Engineer: How does the starting minibinder sit on its target, a DUF427 domain-containing protein from Rhodospirillales?

Target: MTDESHRAEISMAGEPYVAKVAGVTVARSDRAMVLEEVYGEKSYPPVIYFPREDVAAESLQPTDHHSHCPIKGDASYFTVKADGEALENAAWTYPQPLPQAAAVKGYVAFYPDKVIVERA

Starting binder: SEEAERVIEVARELVRERMSEEEAEEFLERMESLSDREKLIGFILIIAEQMSPEFRVFAKEWAEELEEMSEEELIEELKKLIKYVGPDLFELLQ

Structure prediction before any mutation:
């Protein structure tokens, strides 16, 4: 059960987004979602989530890394591969999310310090 | 301080419970030689990351805020995280 101090809100981005590794596009979507998370009184920068089908399948290699969020559920991770680069655990997904993350079930997000995510 | 050391010991147990044995030992070895203040900051960040990959996205900004906090404030922040993530272990601090 969530408490009021930790919440996630999900909305449509409303414009196209791309994700790139070394100039190579690994995802592009007109249907990206934005997840905004609040912990305590602080709101954190939004995270862009791409529908799985809008991510290049050959760019994602599943790993054994996992994490657990009390309000979003269990995240599974991928190494992101493009143009000879392999960025370990640079992307994640919630395959069976808890209710607050239901809108991004199976969507893929990327760490912005490893993968450039921007408006197209 | 003695309170810092106590909270750090509970946080150490939480890390062992939540992370794979290999990942936990690697992290704990890195923490061993650090000051209490550096340990408090390190445990806050690693435990928050275990809550959510999104927390890592803004970890740099959060680390800067933590560097401005007193030891007492850092202890309270770490206690809040332990209470949220590992309430059974939080009972050891009561």
């Amino acid at each position: 059960m969530t408490d009021e101090s930790h919440r996630a809100e999900i909305s449509m981005a409303g414009e196209p987004y791309v994700a790139k590794v070394a100039g190579v596009t690994v995802a592009r979507s007109d249907r990206a979602m934005v997840l905004e998370e609040v912990y305590g009184e602080k709101s954190y920068p939004p995270v862009i989530y791409f529908p799985r089908e809008d991510v290049a399948a050959e760019s994602l290699q599943p790993t054994d890394h996992h994490s657990h969020c009390p309000i979003k559920g269990d995240a599974s991770y991928f190494t992101v591969k493009a143009d000879g680069e392999a960025l370990e655990n640079a992307a994640w997904t919630y395959p069976q999310p808890l209710p607050q993350a239901a809108a991004v079930k199976g969507y893929v997000a990327f760490y912005p310090d490893k993968v450039i995510v921007e408006r197209a | 301080s003695e309170e810092a050391e106590r909270v750090i010991e509970v946080a150490r147990e939480l890390v062992r419970e939540r992370m794979s044995e290999e990942e936990a030992e690697e992290f704990l070895e890195r923490m061993e030689s650090l000051s209490d203040r550096e340990k408090l900051i390190g445990f806050i960040l690693i435990i928050a990351e275990q809550m959510s990959p999104e927390f890592r996205v803004f970890a740099k900004e959060w680390a800067e805020e933590l560097e401005e906090m007193s030891e007492e404030e850092l202890i309270e922040e770490l206690k809040k995280l332990i209470k949220y993530v590992g309430p059974d272990l939080f009972e050891l601090l009561q």

Analyst: The structures and binding outcomes here are all computed, not measured. At the end of the binder's third helix, Q50 and M51 make backbone hydrogen bonds with target H68 and C69. In its fourth helix, P53 lies against target Y77, W92, Y94 and Y111, while E54, R56 and E65 form salt bridges with target K72, D113 and K42, respectively. The fifth helix rests against target H6, Y39 and P70.

Engineer: What does the binder substitution P53W do?

Analyst: The variant is predicted to bind far more weakly. Proline fits against the target's aromatic rings, and tryptophan is probably too bulky, though no reliable placement emerges to show its contacts. P53 stays.

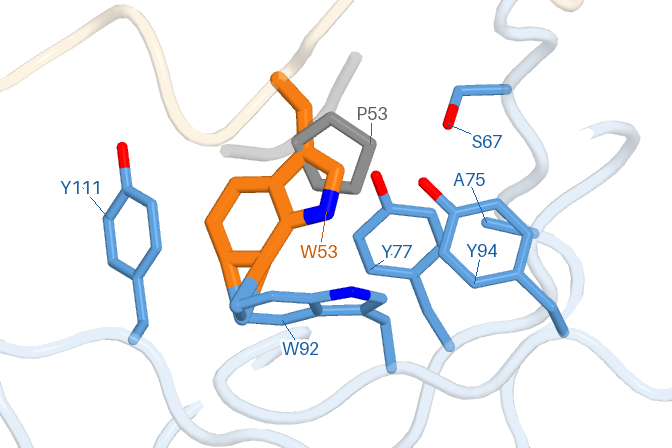
P53W, with the old side chain gray, the new one orange, and target residues including Y77, W92 and Y111 blue. These views use one predicted model apiece and draw its polar contacts as dashes; the text counts only contacts that most of the models share.

Engineer: And V57G, in the same helix?

Analyst: Predicted binding is much tighter, making this the best design so far. Valine lies against target Y111 and P112, whereas glycine only grazes P45 and P112. Removing the side chain may let its neighbours settle better: binder R56 gains packing against target D113, and Q50 swaps its bond with target H68 for one to H66.

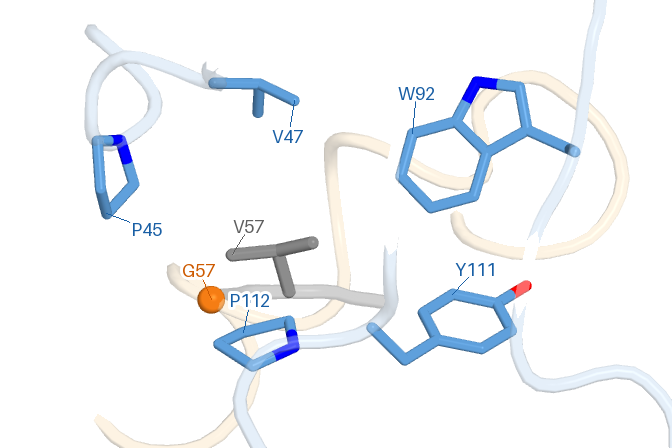
V57G beside target P45, Y111 and P112.

Engineer: With G57 carried forward, what about Q50K?

Analyst: It is expected to bind more weakly. Glutamine bonds to the backbone of target H66 and rests on S67. Lysine bonds to target H65 instead, apparently a poor trade.

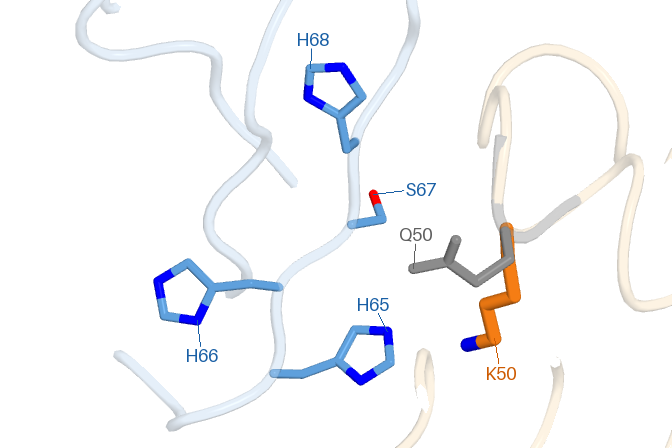
Q50K near target H65, H66 and S67.

Engineer: What happens with S33G, in a loop?

Analyst: Predicted binding is essentially unchanged. Neither residue keeps in contact with the target, and serine stays.

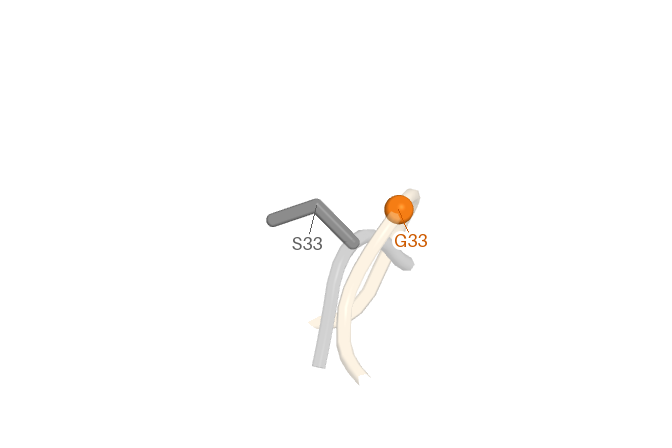
S33G, with no target residue close enough to draw.

Engineer: And S52E, between the third and fourth helices?

Analyst: This variant is predicted to bind much more weakly. Serine hydrogen-bonds to target E37 and K72. Glutamate bonds to target Y44 instead and brings a negative charge close to E37, so repulsion and the lost bonds probably both count.

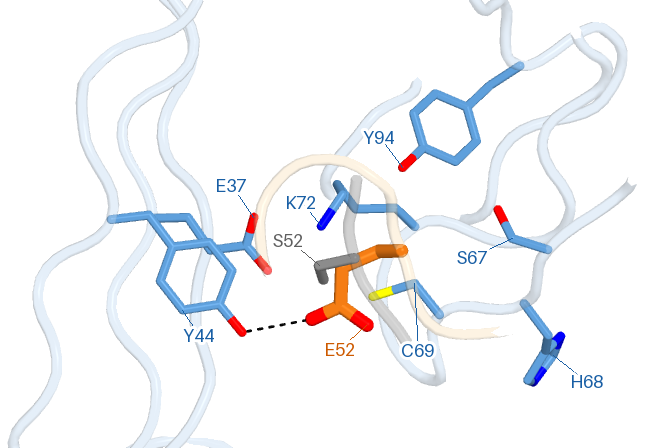
S52E among target E37, Y44 and K72.

Engineer: How does L81F fare in the fifth helix?

Analyst: Modelled binding weakens. Both side chains lie against target Y39, but binder F58 loses its contact with target Y44. The larger ring may nudge the neighbouring helix.

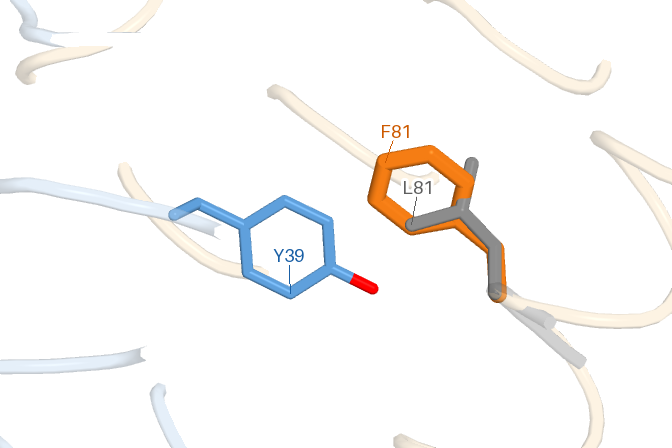
L81F beside target Y39.

Engineer: What about V85G, a turn further along?

Analyst: It is predicted to bind more weakly. Valine only brushes target P70, and glycine has no lasting contact. However, binder M51 loses its packing on target H6 and Y39, suggesting that valine supports the interface indirectly.

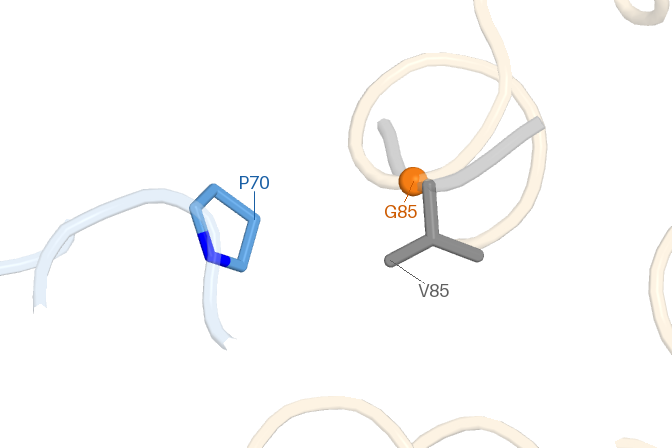
V85G near target P70.

Engineer: And A48H, in the third helix?

Analyst: The variant is predicted to bind more tightly and becomes the best design so far. Alanine makes no consistent contact, while histidine reaches target Y39. Backbone bonds from binder Q50 and M51 to target H68 and C69 also return. These gains apparently outweigh binder L81 losing contact with Y39.

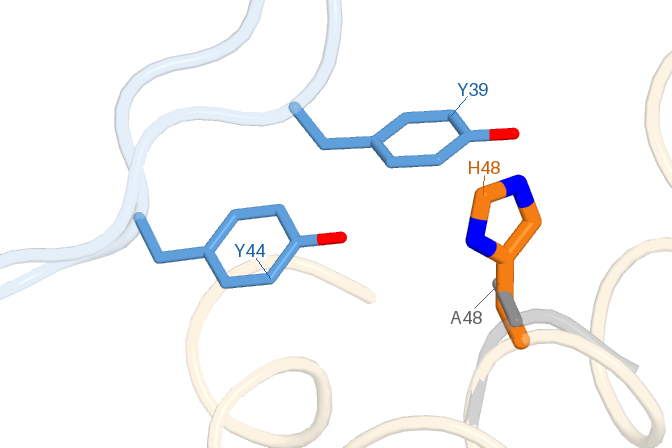
A48H beside target Y39 and Y44.

Engineer: With H48 and G57 in place, what does Y84I do?

Analyst: Predicted binding becomes far weaker. From the fifth helix, tyrosine hydrogen-bonds to target H6 and lies against H6, Y39 and P70. Isoleucine, shorter and nonpolar, keeps only the Y39 contact.

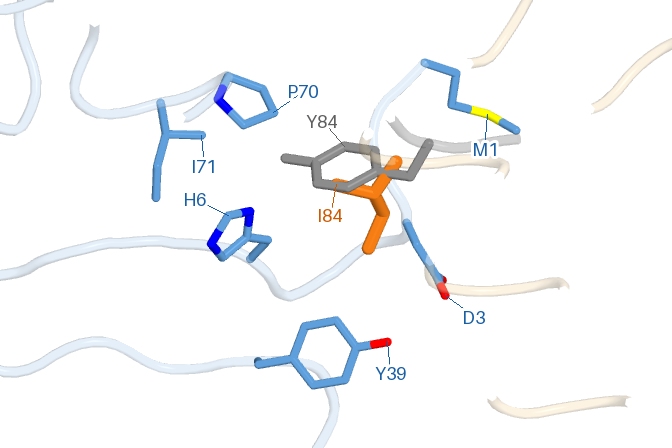
Y84I among target H6, Y39 and P70.

Engineer: What about F55V, in the fourth helix?

Analyst: It is expected to bind more weakly. Valine still meets target Y44, as phenylalanine does, but binder Q50 loses its hold on target H66 and S67. The ring may help set how the binder sits.

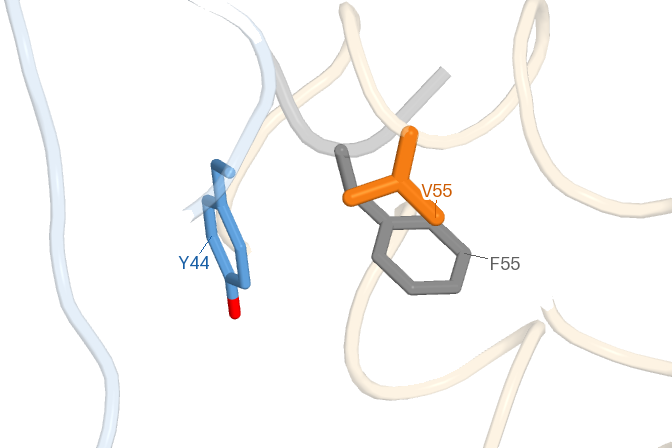
F55V beside target Y44.

Engineer: And E49H, in the third helix?

Analyst: Computed binding is about the same. Glutamate hydrogen-bonds to target Y111 and histidine has no persistent contact, so that bond seems dispensable. E49 remains.

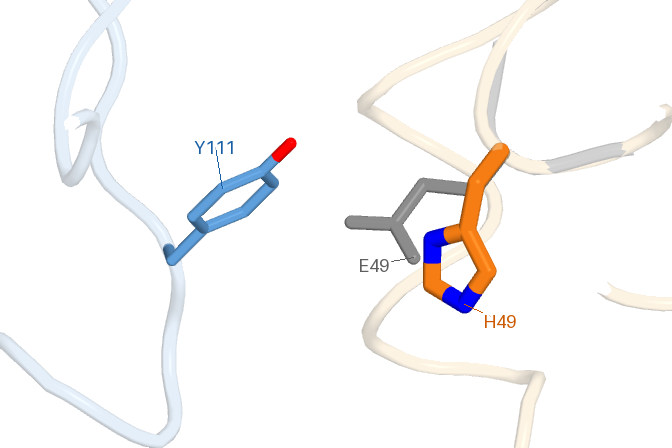
E49H near target Y111.

Engineer: How does F55L compare with the best design so far?

Analyst: It is predicted to bind far more weakly. Leucine hardly reaches target Y44, and binder E23 and Q50 lose contacts with target H65 and H66. Hydrophobic character alone does not seem to replace the flat ring.

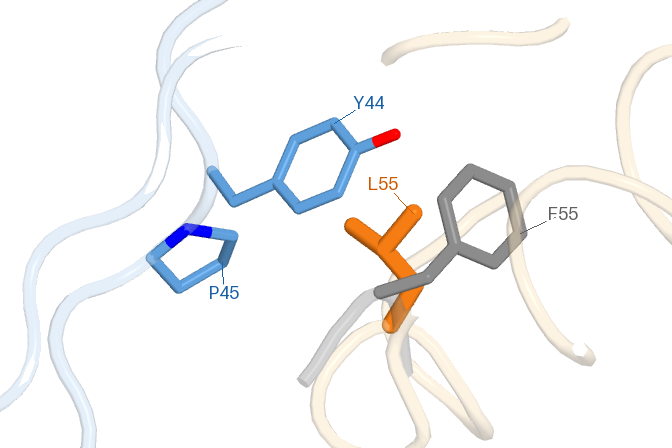
F55L near target Y44 and P45.

Engineer: And F55A?

Analyst: Weaker binding is predicted. Alanine retains contact with target Y44, but binder M51 loses its backbone bond to target C69. The contacts do not explain why alanine and valine cost less than leucine.

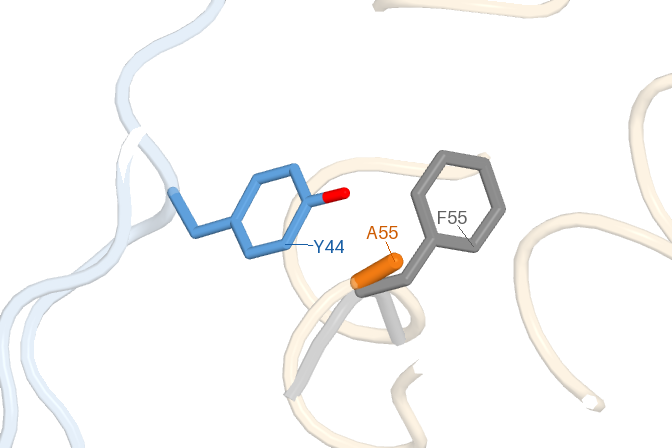
F55A beside target Y44.

Engineer: What does Y84L do?

Analyst: This variant is expected to bind much more weakly. Leucine keeps the packing on target H6 and P70 but loses Y39 and the hydrogen bond to H6. Like isoleucine, it covers only part of tyrosine's patch.

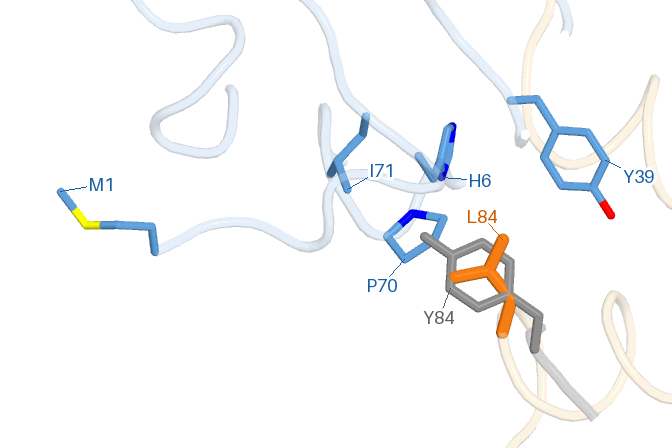
Y84L among target H6, Y39 and P70.

Engineer: And Y84F?

Analyst: It too is predicted to bind far more weakly. Phenylalanine lies against target D3, H6 and P70, without the H6 bond or Y39 contact. Since only the hydroxyl is removed, that group probably both supplies the bond and positions the ring.

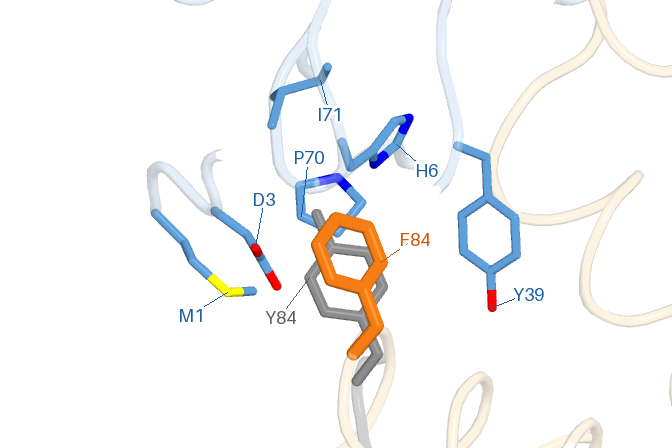
Y84F near target D3, H6, Y39 and P70.

Engineer: What about R18W, in the first helix?

Analyst: Modelled binding is weaker. Arginine just skims target H66, and tryptophan makes no regular contact. Binder M51 loses its bond to target C69, though the contacts do not reveal why.

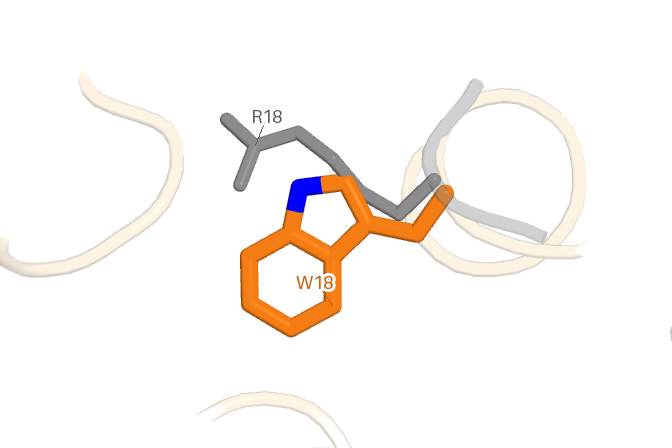
R18W, with no target residue within drawing range.

Engineer: How does G57Y fare?

Analyst: It is predicted to bind more weakly. Where glycine scarcely meets the target, tyrosine packs against P45, V47 and P112 and bonds to the F110 backbone. Yet binder R56 loses the packing on target D113 that came with glycine. Bulk here may hold the helix in a poorer position despite the added contacts.

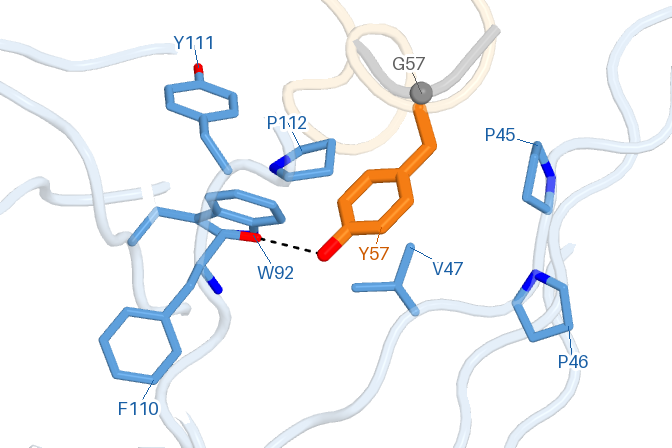
G57Y among target P45, V47, F110 and P112.

Engineer: And E49I?

Analyst: The prediction is weaker binding. Isoleucine only grazes target Y111 instead of bonding to it. Histidine loses that bond without a cost, so the likelier cause is the accompanying loss of backbone bonds from binder Q50 and M51 to target H68 and C69.

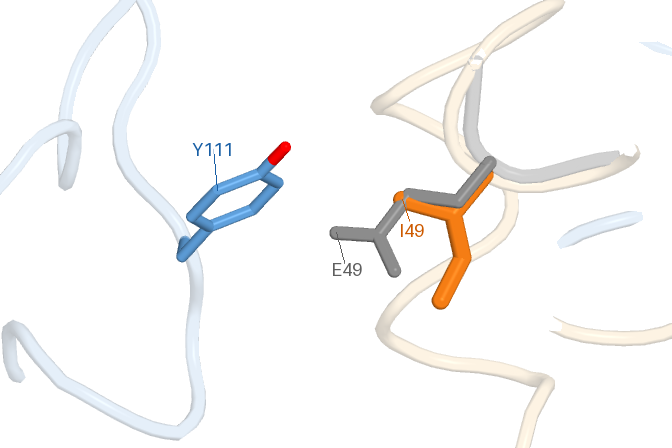
E49I near target Y111.

Engineer: Which design comes out best overall?

Analyst: The one carrying V57G and A48H. It is predicted to bind far more tightly than the start, with a confidently modelled interface.

Final binder: SEEAERVIEVARELVRERMSEEEAEEFLERMESLSDREKLIGFILIIHEQMSPEFRGFAKEWAEELEEMSEEELIEELKKLIKYVGPDLFELLQ

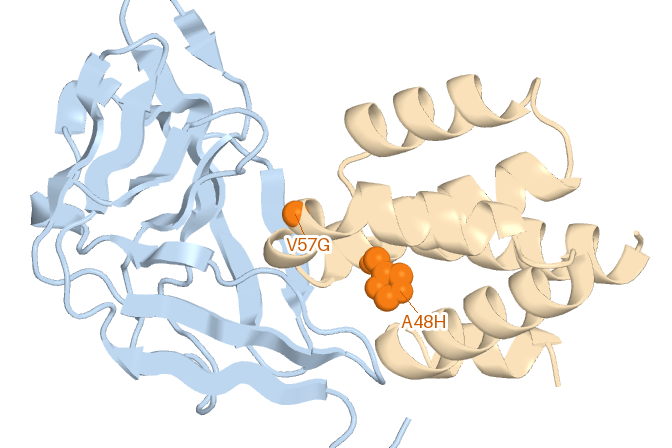
The final complex, with the target pale blue, the binder pale orange, and the A48H and V57G sites marked by orange spheres.

Engineer: What does this target want from a binder?

Analyst: The predictions favor backbone pairing of binder Q50 and M51 with target H68 and C69, with glutamine's side chain reaching H66. They favor small, polar S52 beside target E37 and K72, compact P53 against the aromatic patch, and aromatic F55 on target Y44. Binder position 84 calls for tyrosine, hydroxyl included, facing target H6. Glycine suits position 57, and histidine at 48 adds a ring against target Y39. The salt bridges from binder E54, R56 and E65 persist, though no substitution tests them.

The predictions argue against bulk at binder positions 53 and 57, glutamate at 52, lysine at 50, and aliphatic replacements at 55 or 84. Peripheral positions also deserve care: R18W, E49I, L81F and V85G each disturb contacts elsewhere and weaken predicted binding.